A proline set within a helix was the most distinctive residue of this site on the target, a nematode RH1 domain-containing protein. Both chains of the starting antibody Fv packed against it. All structures and outcomes here were predicted computationally, and none has been tested experimentally.

Target sequence: MVSTEFACVMADSPSRNVTVVDIYDLAAVIGKDFERLIELFGSENFVSLLPKVISALELLESFAGRNERENQEIDRLKCAVERLEAEKRERKEGVLKFQQVFIC

Starting Fv: VH: QVQLVQSGGEVKKPGASVKVSCKASGYTFTGYFLSWVRQAPGQGLEWMGWINPEGGETNYEQKFQGRVTMTTDTSTGTAYMELRSLTSDDTAVYYCARRLDGEIEYYSLGVLGVWGQGTTVTVSS VL: DIQLTQSPDSLAVSLGERATINCKSSQSVKSLFFPRFALAWYQQKPGQPPKLLIYWATKRASGVPDRFSGSGSGTDFTLTISSLQAEDVAVYYCQQSRLLTWTFGGGTKVDIK

The two are predicted to dock like this:
């Protein structure tokens, strides 16, 4: 039980996977730039840009969220496969030990 | 003084259309999004959509997609909301509202700081 | 879509006492751009349009008395009237504006007990 569960704690996702948190960090950086530009030039010049940037970030958030869910499902399936392979090895070892006792 | 003055109340039959106007004054009309919000009798507030008077870009709540058209006339500083294929469920007070002109660090598109007086639309047979 | 649930539906408070209104969102209303929550509170008296009270969860709009305060974070927000006055009898609405489609809560009616 314990060793099977440790086997299900899988390796990290690839380093280039974009997360929802990464999108929020990008949005925060963009927000700081908006504050500075609004301070320098007024908000009227940027009103039309905001919906477009929000739409782009919303799309990125959706892709990142989907990617995170897919990676979680892959990890769950990997853990399940490893558990089943371990159970299969234990049954195989049991059969071999039975055959050894029976022959001997 | 910033003001939004709406057109008068209307009585309509099911299947008809209504077009409500919202005359803006006291500010640069094209610098501010306008929203339309409705309220059925005894009910809460329901956001319908916004329009950017600069260029006419709109975003409608899904419930109203295909039935609502929001427009502006920048020469008169007037916004319009047309709702088609009316039913009794569309009986409501319709408000126009403008975003808040707040401090720079508190800028927001969706905070509604200025409201029209409301236009009552009654849909009955 | 982000749903907003207000509680209670109605509230009766003695004159001069504290009134507390809750608003819960179905998901975070944290702004994409700013380290603040895109949540506003409105007051509506009978026969009148709504009036903005609070925005960014905690910021009082110009001309709003100090007895009105907003608090909360994430998905849970509160409007507090520290000492209810007769003129505060109204319906109060929360509103989220995190992205491009905005929603209102169902409203909370506040009366004098």
């Amino acid at each position: 039980m314990v060793s099977t569960e440790f086997a299900c704690v899988m390796a990290d996702s690839p380093s280039r996977n974009v997360t929802v948190v990464d999108i929020y960090d990008l949005a925060a950086v963009i927000g700081k730039d908006f504050e500075r530009l609004i301070e320098l030039f007024g908000s009227e010049n940027f009103v039309s840009l905001l919906p477009k940037v929000i739409s782009a970030l919303e799309l990125l958030e959706s892709f990142a969220g989907r990617n995170e869910r897919e990676n979680q499902e892959i990890d769950r399936l990997k853990c399940a496969v490893e558990r089943l392979e371990a159970e299969k090895r234990e049954r195989k070892e049991g059969v071999l030990k039975f055959q050894q006792v029976f022959i001997c | 003084q910033v003001q939004l003055v709406q057109s008068g109340g209307e009585v309509k039959k099911p299947g008809a259309s209504v077009k409500v106007s919202c005359k803006a004054s006291g500010y640069t009309f094209t610098g501010y999004f306008l929203s339309w919000v409705r309220q059925a009798p005894g009910q809460g507030l329901e956001w319908m959509g916004w329009i950017n008077p600069e260029g006419g870009e709109t975003n409608y709540e899904q419930k109203f997609q295909g039935r609502v058209t929001m427009t502006t006339d920048t020469s008169t500083g007037t916004a319009y909301m047309e709702l088609r294929s009316l039913t009794s469920d569309d009986t409501a007070v319709y408000y126009c509202a403008r975003r808040l002109d707040g401090e720079i660090e508190y800028y927001s598109l969706g905070v509604l700081g200025v409201w029209g007086q409301g236009t009552t639309v009654t849909v009955s047979s | 879509d982000i749903q907003l649930t207000q509680s209670p539906d109605s509230l009766a408070v003695s004159l001069g006492e504290r009134a507390t209104i809750n608003c819960k969102s179905s998901q975070s209303v944290k702004s994409l751009f700013f380290p603040r929550f895109a949540l506003a509170w409105y007051q509506q008296k009978p026969g009148q349009p709504p009036k903005l009270l609070i925005y960014w969860a905690t910021k009082r709009a110009s001309g709003v008395p100090d007895r009105f305060s907003g608090s909360g974070s994430g998905t849970d927000f509160t409007l507090t009237i520290s000492s209810l006055q007769a003129e505060d009898v109204a319906v109060y609405y929360c509103q989220q504006s995190r992205l491009l489609t905005w929603t209102f809560g169902g409203g909370t009616k506040v009366d004098i007990k």

Numbering is sequential along each chain and follows no antibody scheme. Antibody residues are labelled heavy or light, and all others belong to the target. The proline was Pro51, flanked by hydrophobic Val47, Leu50 and Ile54. Each step was compared with the parent sequence, meaning the best design up to that point.

## Step 1: heavy Tyr107Phe

Heavy Tyr107, in CDR-H3, rested against Ile38. When phenylalanine replaced it, predicted binding improved, and the substitution was kept. The new ring packed against target Phe34 and Leu50, while light Phe33 lost contact with target Ile30 and Phe34. Removing the hydroxyl probably let the ring settle into more hydrophobic surroundings.

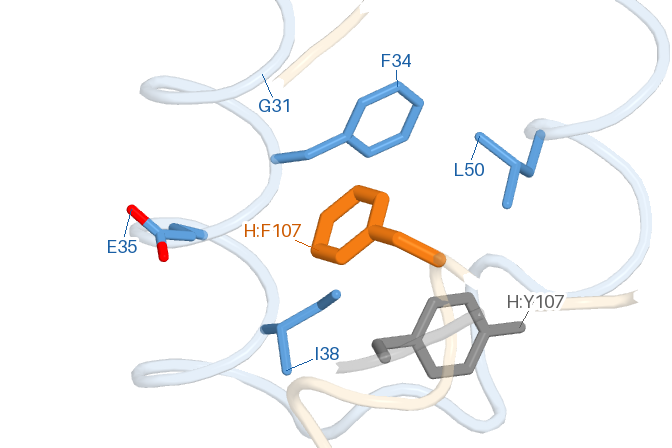
Heavy Tyr107Phe, with the old side chain in gray, the new one in orange, and target residues including Phe34, Ile38 and Leu50 in blue. In every panel, a dashed line is a polar contact in that particular model; the description keeps to bonds found in a majority of the models.

## Step 2: heavy Asn52Gln + Leu109Ile, light Phe33Tyr + Leu99Arg

Heavy Asn52 hydrogen-bonded to Ser48, and heavy Leu109 touched Leu50. Light Phe33 covered a patch including Ala27, Val53 and Leu57, and light Leu99 met Ile54 and Glu58. Against the parent sequence, this set likely lost heavily on binding. No reliable pose emerged. Adding polarity at two hydrophobic contacts may have hurt, but no substitution was isolated.

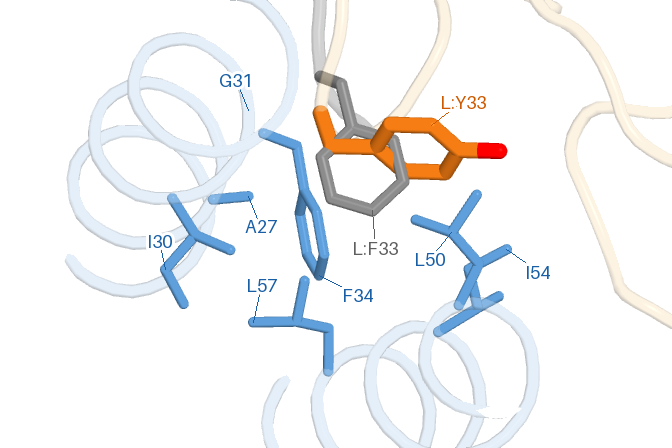
Light Phe33Tyr beside target Ala27, Phe34, Leu50, Ile54 and Leu57.

## Step 3: light Leu100Arg

Light Leu100, in CDR-L3, lay against Pro51 and Ile54. The change to arginine was instructive because it sharply impaired predicted binding on its own. The complex could not be placed with confidence, plausibly because a long, charged side chain suited this nonpolar spot poorly.

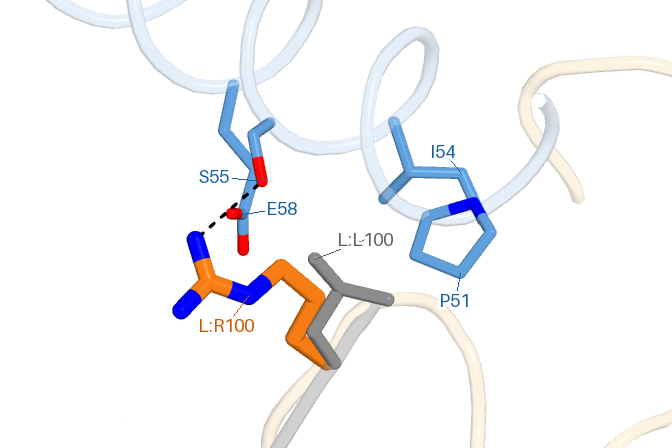
Light Leu100Arg with target Pro51, Ile54, Ser55 and Glu58.

## Step 4: heavy Glu54Asp + Leu109Asp, light Leu32Val + Leu100Phe

Heavy Glu54 grazed Glu44 and Ser48, and heavy Leu109 contacted Leu50. Light Leu32 met Tyr24 and Leu57, and light Leu100 met Pro51 and Ile54. The predicted outcome was a large loss of affinity, with no dependable pose. A carboxylate beside Leu50 was one suspect among the four changes.

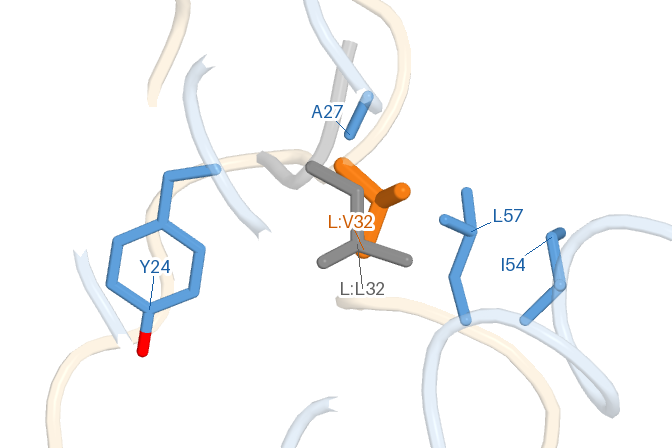
Light Leu32Val near target Tyr24, Ala27, Ile54 and Leu57.

## Step 5: heavy Phe33Gly + Asn52Tyr + Phe107Ser, light Leu100Gly

Heavy Phe33 covered Val47 and Pro51, heavy Asn52 bonded to Ser48, and heavy Phe107 touched target Phe34 and Leu50. Light Leu100 sat on Pro51 and Ile54. When these substitutions entered the parent sequence, modelled binding weakened greatly. The pose became uncertain, probably because three hydrophobic side chains disappeared at once.

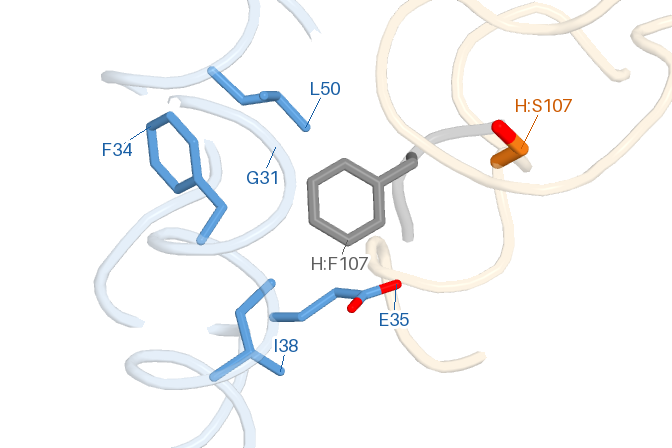
Heavy Phe107Ser with target Phe34, Glu35, Ile38 and Leu50.

## Step 6: light Phe33Leu

Light Phe33, in CDR-L1, contacted Ala27, Gly31, Leu50, Val53, Ile54 and Leu57. Against the parent sequence, leucine likely won on binding, and it was carried forward. It gave up Leu50 and Val53 but reached target Ile30 and Phe34, the latter no longer touched by heavy Phe107. Light Leu32 also gained Ala27. A smaller, branched hydrophobe may have fitted better between the target's helices.

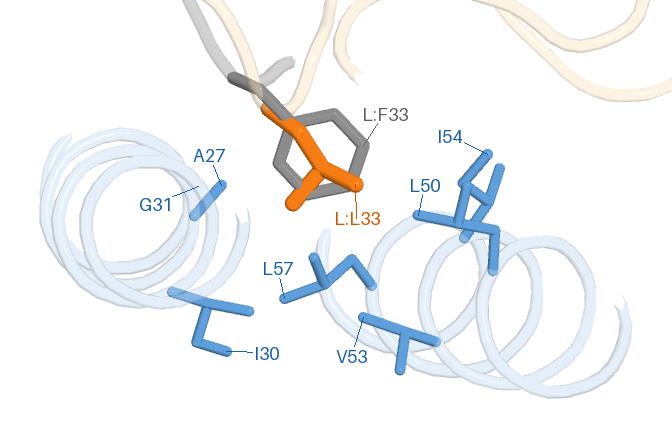
Light Phe33Leu among target Ala27, Ile30, Gly31, Ile54 and Leu57.

## Step 7: light Leu100Arg

Light Leu100 still touched Pro51 and Ile54 in the updated parent sequence. The repeat was worth a look because arginine again impaired predicted binding, though less severely. It hydrogen-bonded to Ser55 but abandoned both original partners, and light Leu99 lost Ile54. The polar contact apparently could not repay the lost packing.

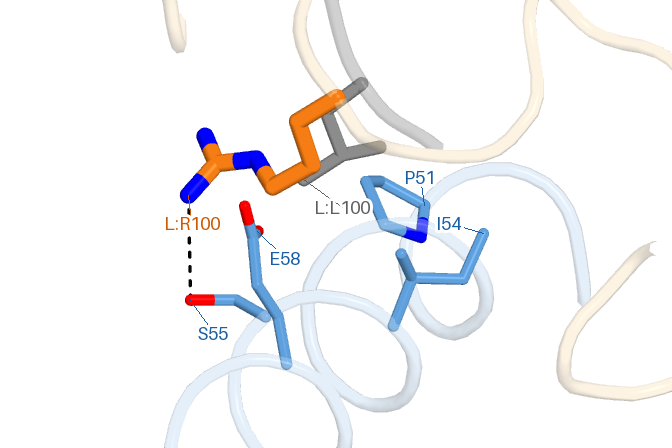
Light Leu100Arg beside target Pro51, Ile54, Ser55 and Glu58.

## Step 8: heavy Tyr32Asn, light Leu32Tyr + Leu99Ile + Leu100Phe

Heavy Tyr32 brushed Glu44, and light Leu32 touched Tyr24, Ala27 and Leu57. Light Leu99 met Ile54 and Glu58, and light Leu100 met Pro51 and Ile54. The prediction was essentially no change in affinity, so the parent sequence stayed.

Light Tyr32 gained a hydrogen bond to Glu61, and light Phe100 retained the leucine's partners. However, light Ile99 lost Ile54, heavy Asn32 made no lasting contact, and heavy Asn52 lost its bond to Ser48. Gains and losses may have cancelled.

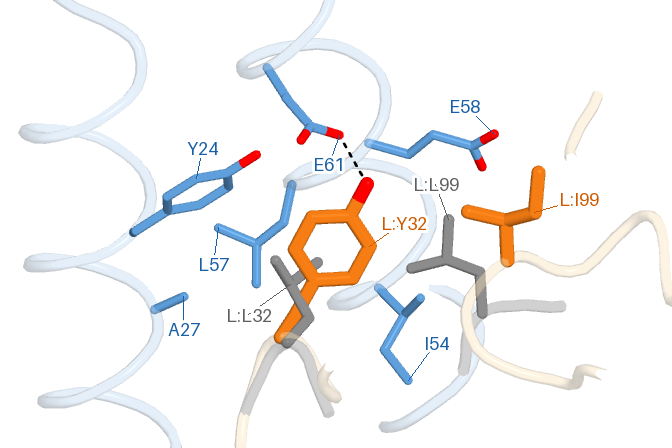
Light Leu32Tyr + Leu99Ile with target Tyr24, Ile54, Leu57, Glu58 and Glu61.

## Step 9: heavy Gly31Ser + Phe33Ile + Glu54Asp, light Arg98Met

Heavy Gly31 skimmed Val47, heavy Glu54 skimmed Ser48, and heavy Phe33 packed against Val47 and Pro51. Light Arg98 formed a salt bridge with Glu61. With all four replaced, predicted binding was much weaker and no trustworthy pose remained. Losing the ring, the salt bridge or both seemed the likeliest cause.

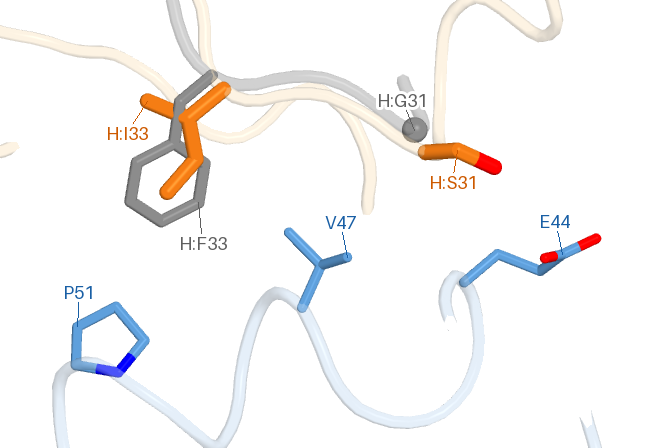
Heavy Gly31Ser + Phe33Ile near target Glu44, Val47 and Pro51.

## Step 10: light Leu32Tyr

Light Leu32, in CDR-L1, leaned on Tyr24, Ala27 and Leu57. Tyrosine alone likely tied with the parent sequence on binding and was not kept. It extended to Ile54 and Glu58 and hydrogen-bonded to Glu61, but light Leu33 lost Ile54 and Leu57, and light Leu99 lost Ile54. The larger ring seemed to gain at its neighbours' expense.

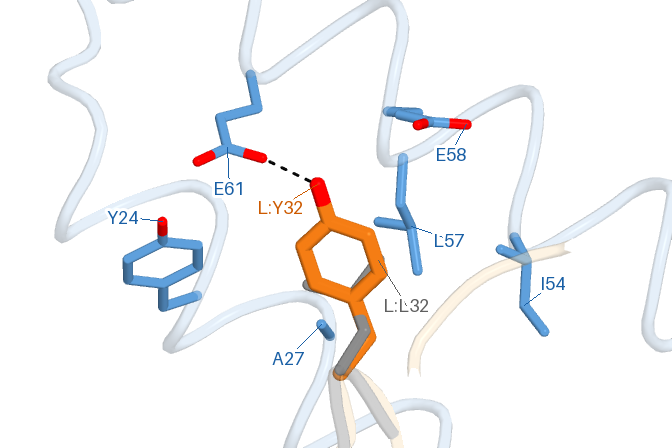
Light Leu32Tyr among target Tyr24, Ala27, Ile54, Leu57, Glu58 and Glu61.

## Step 11: light Phe34Leu

Light Phe34 contacted target Gly31, Phe34 and Glu35. Leucine was informative because it hardly moved predicted binding, and it was not retained. It touched only Glu35, while heavy Glu103 gained Ile38 and heavy Tyr106 hydrogen-bonded to the Phe46 backbone. Either the ring contributed little or these CDR-H3 contacts compensated.

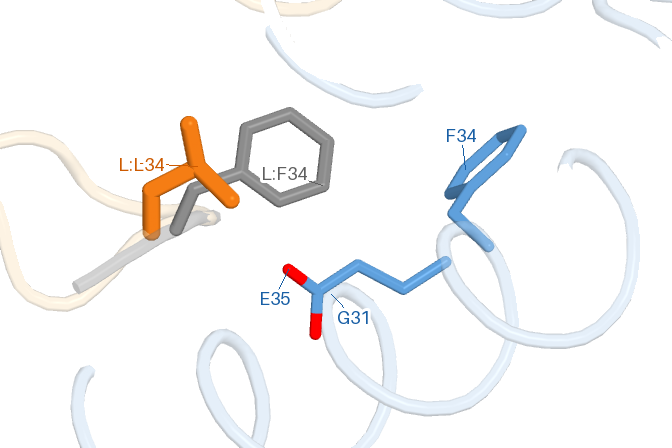
Light Phe34Leu with target Gly31, Phe34 and Glu35.

## Step 12: heavy Glu54His + Tyr106Phe + Leu109Trp, light Ser31Ala

Heavy Glu54 only just reached Ser48, as heavy Tyr106 did Ile38. Heavy Leu109 lay on Leu50 and Pro51, and light Ser31 had no stable contact. The predicted outcome was a gain of affinity, and all four joined the parent sequence.

Heavy Phe106 nestled among target Phe34, Ile38, Ser43, Phe46, Val47 and Leu50, and heavy Trp109 added Ile54 to the leucine's partners. Heavy His54 and light Ala31 stayed peripheral. Better hydrophobic burial by CDR-H3 was the probable reason, although no single substitution could be credited.

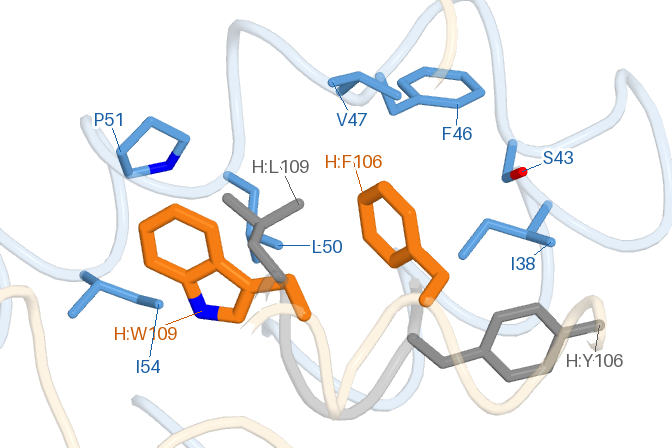
Heavy Tyr106Phe + Leu109Trp with target Ile38, Phe46, Val47, Leu50, Pro51 and Ile54.

## Step 13: light Arg98His

Light Arg98, in CDR-L3, paired with Glu61. When histidine was introduced, modelled binding weakened. It held no steady contact, and light Leu33 lost Leu57. Being shorter and mostly uncharged, histidine presumably could not sustain the salt bridge.

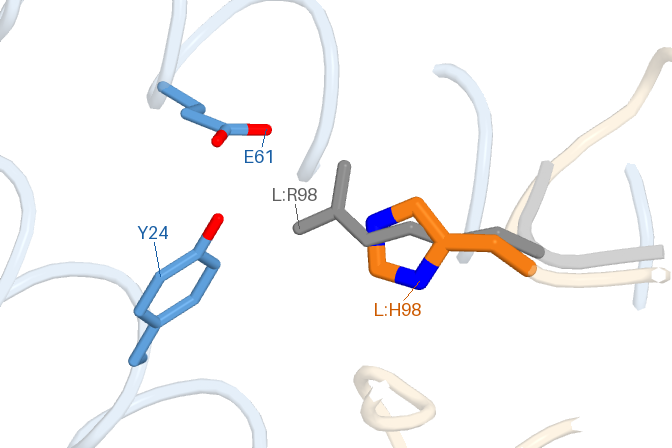
Light Arg98His near target Tyr24 and Glu61.

## Step 14: heavy Gly55Ser

Heavy Gly55, in CDR-H2, had no consistent target contact. Against the parent sequence, serine likely tied on binding, so glycine stayed. The serine merely grazed Ser48, probably too lightly to matter.

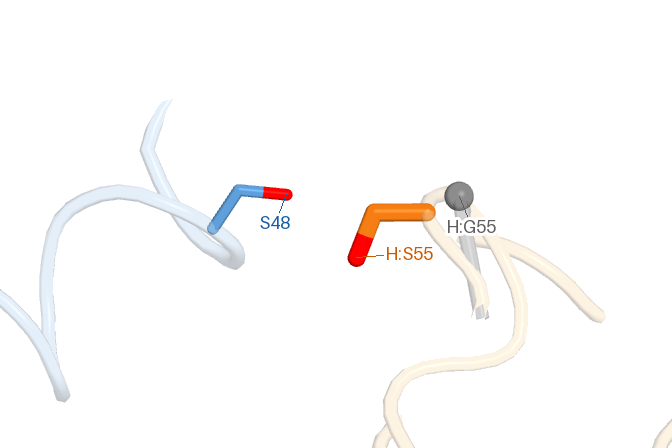
Heavy Gly55Ser beside target Ser48.

## Step 15: heavy Thr28Ser + Glu103Tyr, light Leu32Tyr + Leu99Val

Heavy Thr28 brushed Glu44, and heavy Glu103 brushed Ile38 and Gly42. Light Leu32 packed against Tyr24 and Leu57, and light Leu99 against Ile54 and Glu58. The combination deserved attention because it badly impaired predicted binding. With no credible pose, contacts could not explain why. Light Leu32Tyr had been neutral alone, but in an earlier parent sequence.

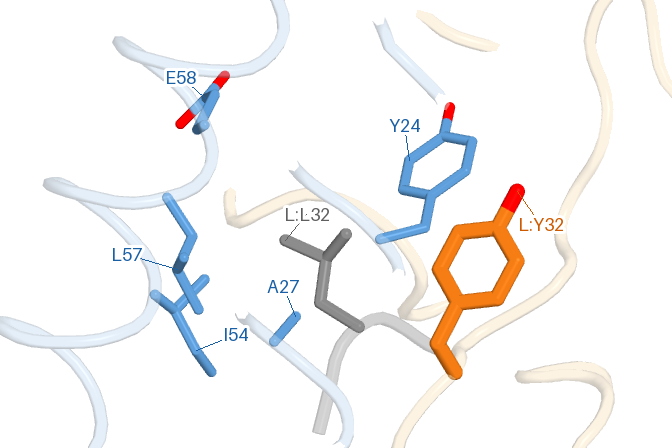
Light Leu32Tyr with target Tyr24, Ala27, Ile54, Leu57 and Glu58.

## Step 16: light Leu100Phe

Light Leu100 now touched Pro51, Ile54 and Ser55. The prediction for phenylalanine was a large loss of affinity. The ring kept those partners, and light Arg98 gained a hydrogen bond to Tyr24. However, heavy Trp50 lost Pro51, heavy Glu57 lost its salt bridge to Lys52, and light Leu99 lost Ile54.

The same substitution had been tolerated within the set in step 8. Its companions there may have compensated, or heavy Trp109, which now shared Pro51 and Ile54, may have left less room.

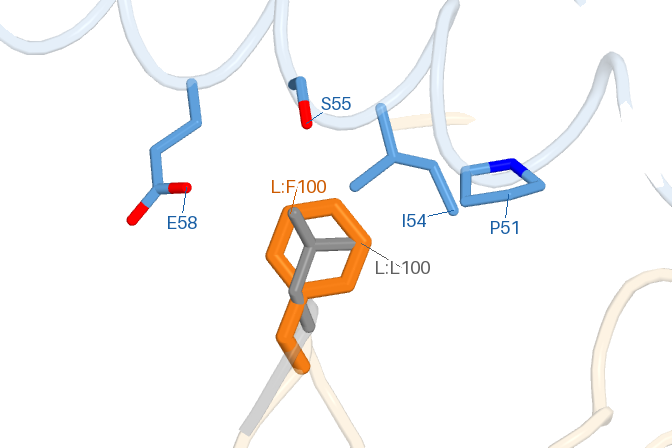
Light Leu100Phe against target Pro51, Ile54, Ser55 and Glu58.

## What the predictions favored

The best design came from step 12 and carried heavy Glu54His + Tyr106Phe + Tyr107Phe + Leu109Trp and light Ser31Ala + Phe33Leu. Its predicted binding was far better than that of the starting Fv, with moderate confidence in the modelled interface.

Final Fv: VH: QVQLVQSGGEVKKPGASVKVSCKASGYTFTGYFLSWVRQAPGQGLEWMGWINPHGGETNYEQKFQGRVTMTTDTSTGTAYMELRSLTSDDTAVYYCARRLDGEIEFFSWGVLGVWGQGTTVTVSS VL: DIQLTQSPDSLAVSLGERATINCKSSQSVKALLFPRFALAWYQQKPGQPPKLLIYWATKRASGVPDRFSGSGSGTDFTLTISSLQAEDVAVYYCQQSRLLTWTFGGGTKVDIK

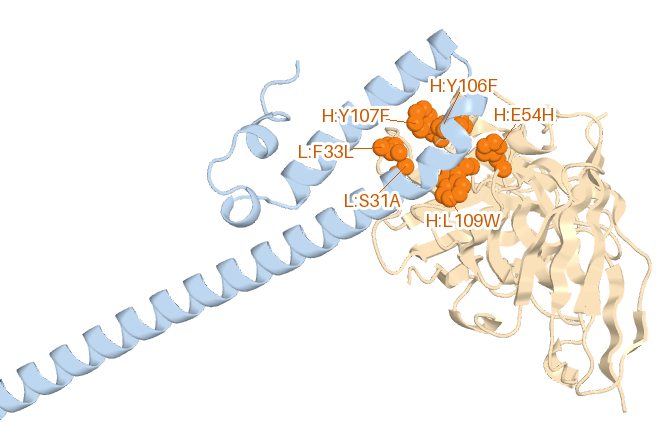
The final complex, with the target in pale blue, the antibody in pale orange and side chains changed from the start as orange spheres.

The predictions favored closely fitted hydrophobic side chains across the target's helices. In CDR-H3, that meant phenylalanines at heavy 106 and 107 against target Phe34 and Ile38, and tryptophan at heavy 109 across Leu50, Pro51 and Ile54. Of these, only heavy 107 was tested alone. Leucine was preferred to phenylalanine at light 33 and, in the final setting, at light 100. Heavy Phe33 and heavy Trp50 also covered Pro51, while leucines at light 32 and 99 extended the packing toward Leu57 and Glu58.

Around this core, the predictions favored arginine at light 98 for its salt bridge to Glu61. The best design also kept heavy Glu57 paired with Lys52 and heavy Asn52 bonded to Ser48. The models argued against charge or extra bulk at light 100, and against stripping several hydrophobic contacts at once. They showed no benefit from new contacts that displaced those of a neighbour.